Fitting a nanobody to the loops of a bacterial MIP18 family-like protein

This site on a bacterial MIP18 family-like domain-containing protein posed a mixed chemical problem. It consisted mostly of loops, where aliphatic and aromatic side chains lay among glutamates and exposed backbone. A binder had to cover the greasy groups without burying the polar ones unpaired. Every structure and binding effect described here was computed, and none was measured.

The target sequence: MITEELVRAALTNVVDPEIGLDIVNLGLVYRIDVLENGHLVDIDMTLTTPACPAGPQIIEQARQAVLSLADVYKGLEEVKINLVWTPFWNPSLMSEDAREELGFY

The starting nanobody (VHH): EVQLVESGGGLVQPGGSLRLSCAASGSIEGIIVVAWYRQAPGKGRELVAGILLGIYTDYADSVKGRFTISRDNAKNTLYLQMNSLRPEDTAVYYCAFLARERGSNERPRYWGQGTLVTVSS

Structure prediction before any mutation:
């Protein structure tokens, strides 16, 4: 059965093209719910700024990265990505490793 | 390639002020962090202040409330206003720019040659 941990791992393949770090280490993924016995994955995520020009690409890449899990977990049918702005992103949401890589700690 | 030249260092008494400047030239696209670091004799280089993505600022605890980082994008110049200087602020101050090269996993960091700040009575 698909799990939140597997979904989060798949999302590490999605890279913010401006910064060059994945959206999980950037702290852009706020909530992952596995629903309907693994048939639906529902995700809240945000962007570093509302004006991010790569926003639509990042959201679509996130959807496709999670949908790719259906190759192994055949029950997965739908992935819903919700773009949210509460709370607004800030650098304190980044992982410790991400802050160290940017020298911003 | 980015070239950075610091200026504004010097000798100042405790409680004094200095403003450091870092003039940037060359290819300035893809810059994600601009920052000031310092290195006191016999110590490692430490972050003093930085700006991430042009909008998020942070400061070392030891300088909060005394130092202000700012950037003039039109002049491609990074500033550090240092007020209420203390002897422990004595160090070589370096500006640094962190870039993200399009199509690469690398984030090269560019350094200036440094400017000496000495705070002593």
């Amino acid at each position: 059965m698909i799990t939140e941990e597997l979904v989060r791992a798949a999302l590490t393949n999605v890279v913010d093209p401006e910064i060059g770090l994945d959206i999980v280490n950037l702290g852009l993924v706020y909530r992952i719910d596995v629903l309907e016995n693994g048939h639906l994955v529902d995700i809240d995520m945000t962007l570093t700024t509302p004006a991010c020009p790569a926003g639509p690409q990042i959201i679509e890449q996130a959807r496709q990265a999670v949908l790719s899990l259906a190759d192994v977990y055949k029950g997965l049918e739908e992935v819903k990505i919700n773009l949210v702005w509460t709370p607004f992103w800030n650098p304190s949401l980044m992982s410790e490793d991400a802050r160290e890589e940017l020298g911003f700690y | 390639e980015v070239q950075l030249v610091e200026s504004g260092g010097g000798l100042v008494q405790p409680g004094g002020s200095l403003r450091l400047s870092c003039a940037a030239s060359g290819s300035i696209e893809g810059i994600i962090v601009v920052a000031w670091y310092r290195q006191a004799p016999g110590k490692g280089r430490e972050l003093v202040a930085g700006i991430l993505l042009g909008i998020y600022t942070d400061y070392a605890d030891s300088v909060k409330g005394r130092f202000t980082i700012s950037r003039d994008n039109a002049k491609n110049t990074l500033y550090l206003q240092m007020n209420s200087l203390r002897p422990e602020d004595t160090a070589v101050y370096y500006c640094a720019f962190l870039a993200r090269e399009r199509g690469s996993n690398e984030r090269p960091r560019y350094w200036g040659q440094g400017t000496l700040v000495t705070v002593s009575s």

Residues are numbered sequentially along each chain, not by an antibody scheme. Each design was built on, and compared with, the best one so far, called the baseline.

The first substitution was Arg107→Lys in CDR3. The arginine formed a salt bridge with target Glu101, hydrogen-bonded to the Gly20 backbone and lay against Leu21. Computed binding was about the same, and the baseline stood. Lysine kept both polar interactions while resting on target Gly20 and Leu102, which suggested that either long cation could span this gap.

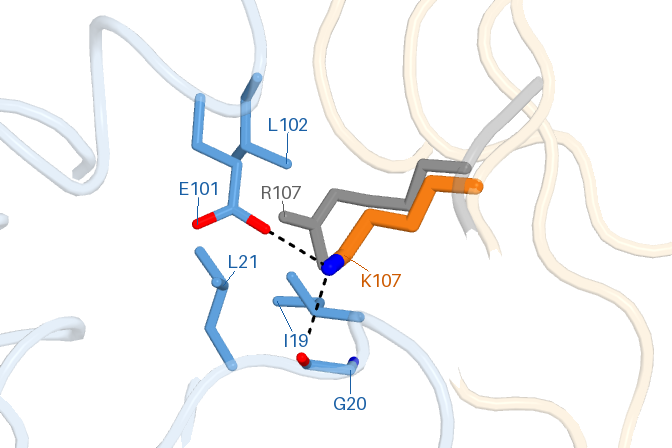
Arg107→Lys near target Gly20, Leu21, Glu101 and Leu102, with the old side chain gray, the new one orange and target residues blue. The close-ups each come from a single predicted structure, whose polar contacts are dashed; a bond that most other predictions lack is treated as absent in the text.

In CDR1, Ile32→Tyr replaced a side chain that leaned on target Ile19. Predicted affinity decreased sharply, and isoleucine was kept. No reliable pose emerged, so the cause was uncertain, though a rigid phenol ring may have been too large for the space.

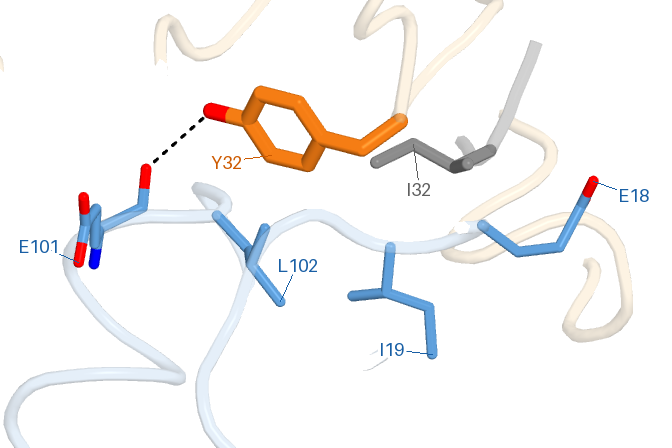
Ile32→Tyr beside target Glu18, Ile19, Glu101 and Leu102.

Gly50→Thr added a side chain at a CDR2 position that only grazed target Phe104. It was predicted to be tolerated, without a clear gain, and was not carried forward. Threonine did settle against the ring, but the added contact apparently counted for little.

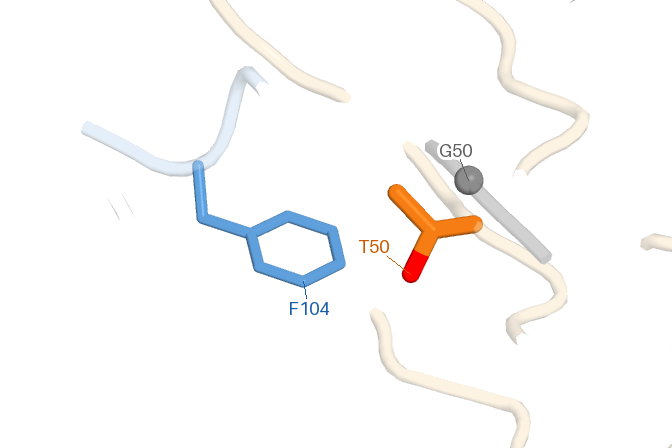
Gly50→Thr next to target Phe104.

Arg109→Gln removed a CDR3 charge that made only glancing contact with target Glu101, Leu102 and Gly103. The calculation strongly disfavored it, so arginine stayed. The complex could not be modelled with confidence. Attraction to target Glu101 may have mattered, since charges interact without close packing.

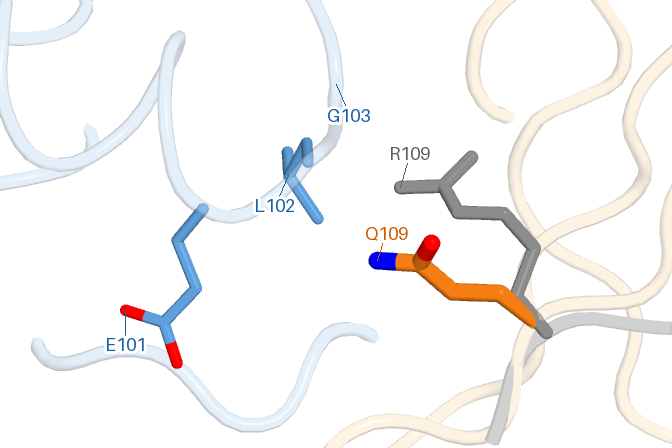
Arg109→Gln with target Glu101, Leu102 and Gly103.

Also in CDR3, Arg100→Lys changed a residue lying over target Ile19 and Gly20. Computed binding went up, and this design became the baseline. Lysine retained those contacts and added target Glu18. Its slimmer, flexible end probably fitted this acidic loop more easily while preserving the positive charge.

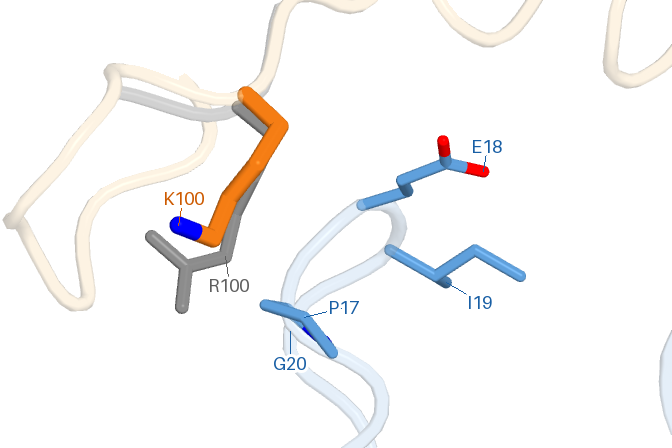
Arg100→Lys along target Pro17, Glu18, Ile19 and Gly20.

Leu53→Val shortened a CDR2 side chain that touched target Ile19 and Thr48. Predicted affinity decreased, and leucine was retained. Valine had no stable contact. Binder Ile55 moved onto those target residues and binder Val33 met target Leu102, but binder Leu52 lost target Pro91, and binder Tyr56 lost both target Trp89 and its hydrogen bond to the Thr48 backbone. Leucine's reach seemed to help seat the whole loop.

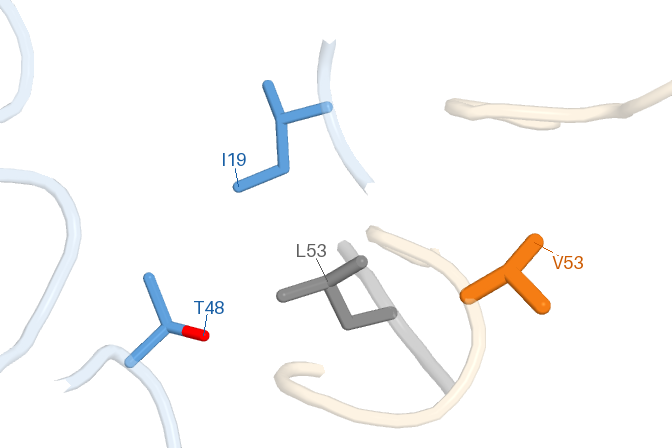
Leu53→Val opposite target Ile19 and Thr48.

Its CDR2 neighbor nestled against target Trp89, Pro91 and Phe104, and Leu52→Ile moved the branch point of that side chain toward the backbone. This was predicted to be severely damaging, leaving the baseline unchanged. There was no trustworthy pose to inspect, but with size and hydrophobicity conserved, shape was the likely problem.

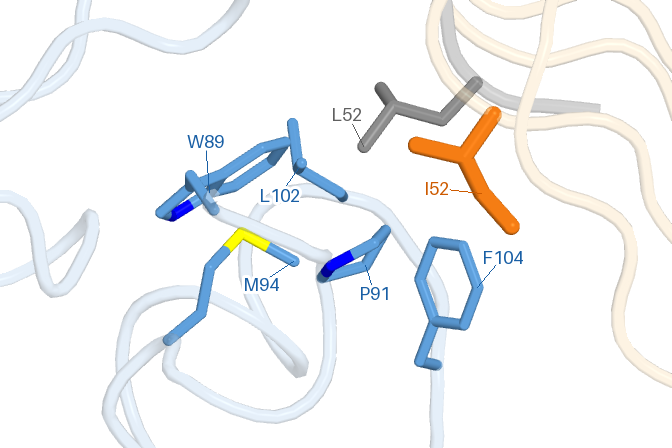
Leu52→Ile among target Trp89, Pro91, Met94, Leu102 and Phe104.

Lys100→Glu reversed the CDR3 charge beside target Glu18, Ile19 and Gly20. Computed binding went down steeply, and lysine remained. The variant could not be placed reliably. Repulsion from target Asp16 and Glu18 was a plausible cause, consistent with both arginine and lysine being accommodated here.

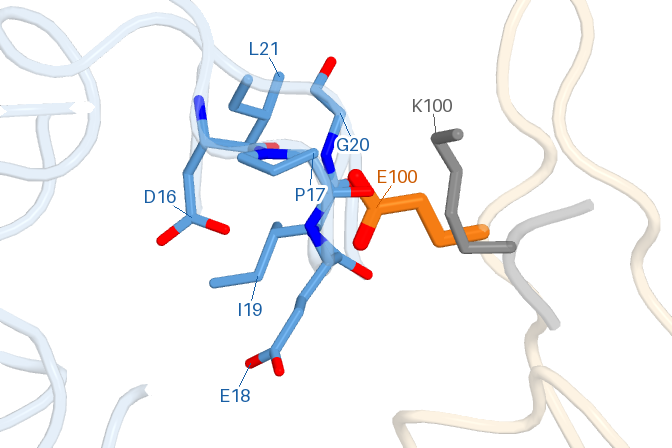
Lys100→Glu, laid onto the earlier design's pose, beside the target stretch from Asp16 to Leu21.

Asp58→Arg reversed a charge in CDR2, where aspartate sat against target Phe104. Predicted affinity increased greatly, making this the new baseline. Arginine still touched Phe104, although it also came near the like charge of target Arg99. Its long chain and flat guanidinium group may have suited the aromatic end of the target better than a short, strongly hydrated carboxylate, but these contacts did not fully explain the size of the gain.

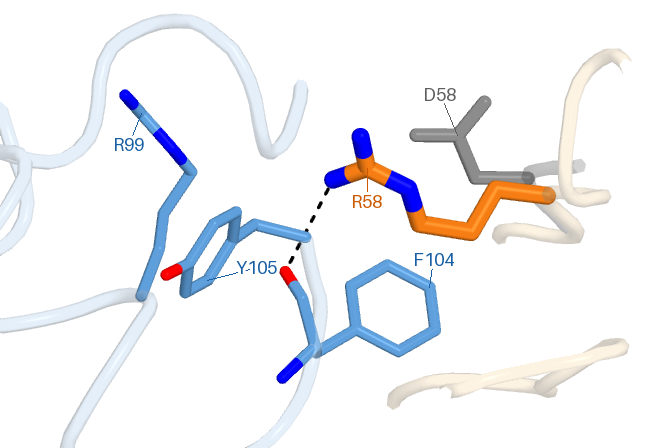
Asp58→Arg near target Arg99, Phe104 and Tyr105.

Arg107→Lys was then tried in this background, with the CDR3 arginine still engaging target Gly20, Leu21 and Glu101. Computed binding hardly moved, and arginine was kept. Lysine again preserved the salt bridge and backbone hydrogen bond, now lying against target Glu101 and Leu102, while binder Lys100 lost target Glu18. The polar links seemed more important than the exact packing.

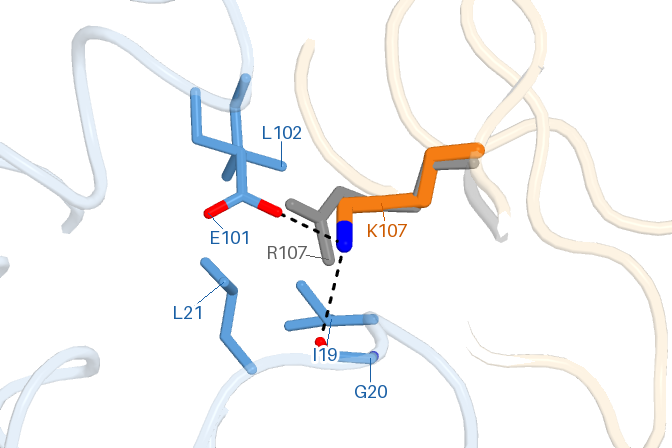
Arg107→Lys with target Gly20, Leu21, Glu101 and Leu102.

Leu53→Ser put a small polar group in place of the CDR2 leucine spanning target Ile19 and Thr48. The design was disfavored by the calculation and set aside. Serine merely brushed Ile19, and binder Lys100 lost contact with target Glu18 and Ile19. Like valine, serine was probably too short.

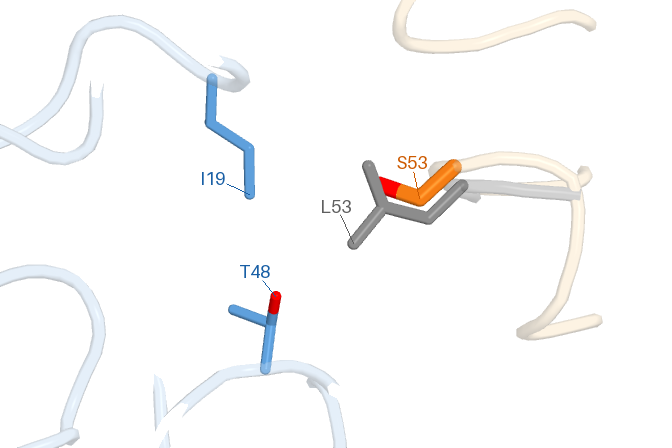
Leu53→Ser beside target Ile19 and Thr48.

In CDR1, Val33→Thr exchanged a methyl for a hydroxyl at the fringe of target Leu102 and Phe104. Predicted affinity decreased, so valine stayed. Threonine hydrogen-bonded to the Leu102 backbone, and binder Ile32 and Tyr56 picked up target Leu102 and Phe104, respectively. However, binder Tyr37 lost its hydrogen bond to the target Gly103 backbone, and binder Leu47 came off Phe104. Those framework losses may have outweighed the gains.

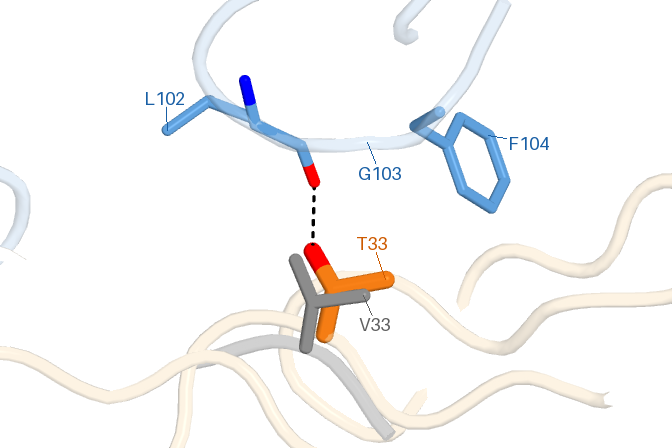
Val33→Thr near target Leu102, Gly103 and Phe104.

Leu98→Ile altered the branching of a CDR3 residue resting on target Leu102. Computed binding went far down, and the substitution was dropped. Isoleucine still touched Leu102, and binder Tyr37 even gained packing against target Gly103, so the contacts did not explain the loss. Strain from branching next to the backbone was one possibility.

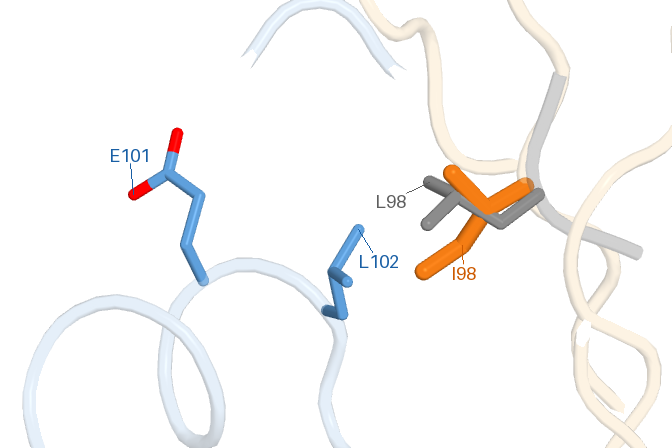
Leu98→Ile next to target Glu101 and Leu102.

Ile55→Pro replaced a CDR2 side chain in contact with target Thr49. It was predicted to be damaging and was not kept. Proline made no lasting contact with the target, and its ring may also have restricted the loop's conformation.

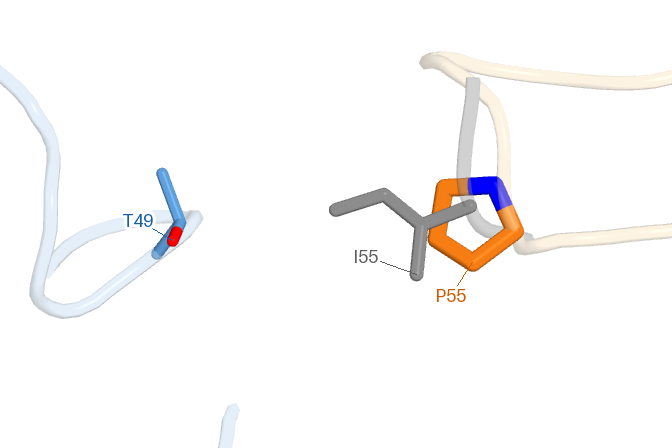
Ile55→Pro opposite target Thr49.

Pro108→Thr changed a CDR3 residue that had no persistent target contact. The calculation favored it, and it became the baseline. Threonine made no steady contact either, but neighboring Arg107 gained a hydrogen bond to the target Ile19 backbone, while binder Lys100 lost its packing against target Glu18 and Ile19. The benefit was probably indirect, with removal of the proline ring letting CDR3 settle differently.

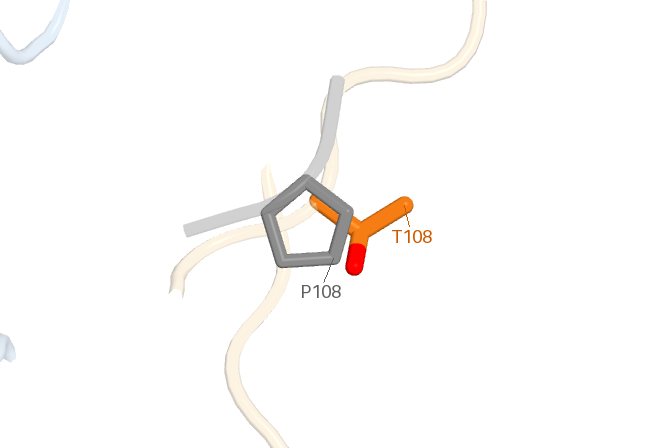
Pro108→Thr, with no target residue close enough to be drawn.

Ile51→Val trimmed a CDR2 residue that scarcely reached target Phe104. Predicted affinity was essentially unchanged, and so the baseline held. Valine stayed just as peripheral, which likely accounted for the result, although binder Ile55 gained contact with target Thr49.

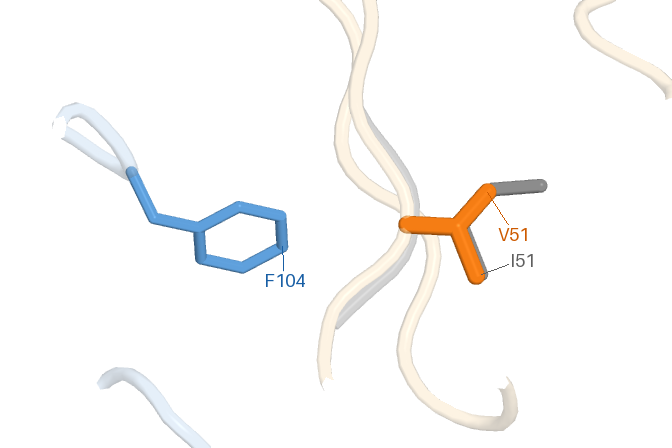
Ile51→Val near target Phe104.

Arg58→Tyr replaced the CDR2 arginine, which in this baseline lay against target Phe104 and Tyr105 and hydrogen-bonded to the Tyr105 backbone. Computed binding went down, and arginine was retained. Tyrosine touched both aromatic residues but lacked the hydrogen bond. Target Tyr105 also lost its contact with binder Tyr37 and its hydrogen bond with the binder Leu47 backbone. In CDR3, Arg107 lost packing against target Glu101, while Lys100 regained target Ile19. Aspartate, arginine and tyrosine had all reached Phe104, so arginine's advantage probably came from its charge or hydrogen bonding.

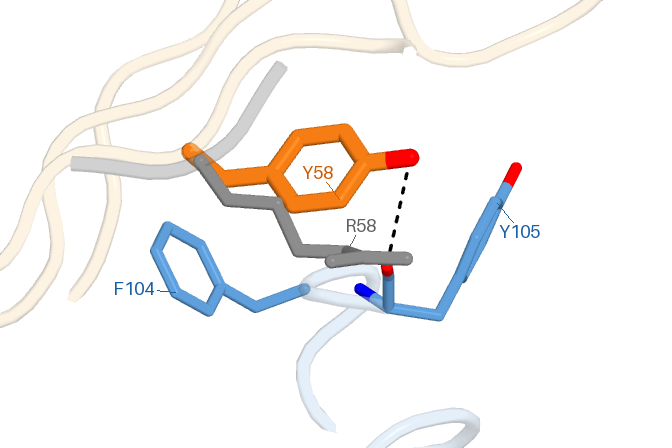
Arg58→Tyr beside target Phe104 and Tyr105.

The best design overall carried Asp58→Arg, Arg100→Lys and Pro108→Thr. Its predicted binding was far better than that of the starting nanobody, and its interface was modelled with confidence.

The final sequence: EVQLVESGGGLVQPGGSLRLSCAASGSIEGIIVVAWYRQAPGKGRELVAGILLGIYTRYADSVKGRFTISRDNAKNTLYLQMNSLRPEDTAVYYCAFLAKERGSNERTRYWGQGTLVTVSS

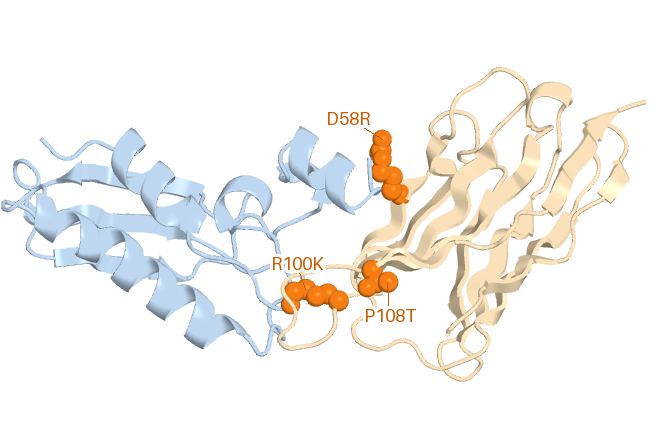
The whole final complex, with the target pale blue, the binder pale orange and the side chains that differ from the start as orange spheres.

Taken together, the predictions favored closely fitted aliphatic side chains over the target's hydrophobic patches: binder Leu52 against target Trp89, Pro91 and Phe104, binder Ile32 and Leu53 against target Ile19, and binder Leu98 against target Leu102. Around them, binder Tyr56, Tyr37 and the Leu47 backbone formed hydrogen bonds with target Thr48, Gly103 and Tyr105, respectively, although these binder positions were never varied.

The predictions also favored long, positively charged side chains able to donate hydrogen bonds to the target's backbone. Binder Arg58 served target Tyr105, Lys100 served target Pro17, and Arg109 served target Glu101, while either arginine or lysine at binder position 107 linked the target's Gly20 backbone to its Glu101 carboxylate. Next door, threonine was preferred over proline at 108. The binder changes to avoid, by the same calculations, were isoleucine at 52 or 98, a shorter residue at 53, tyrosine at 32 or 58, threonine at 33, proline at 55, and reversal of the charge at 100 or its removal at 109.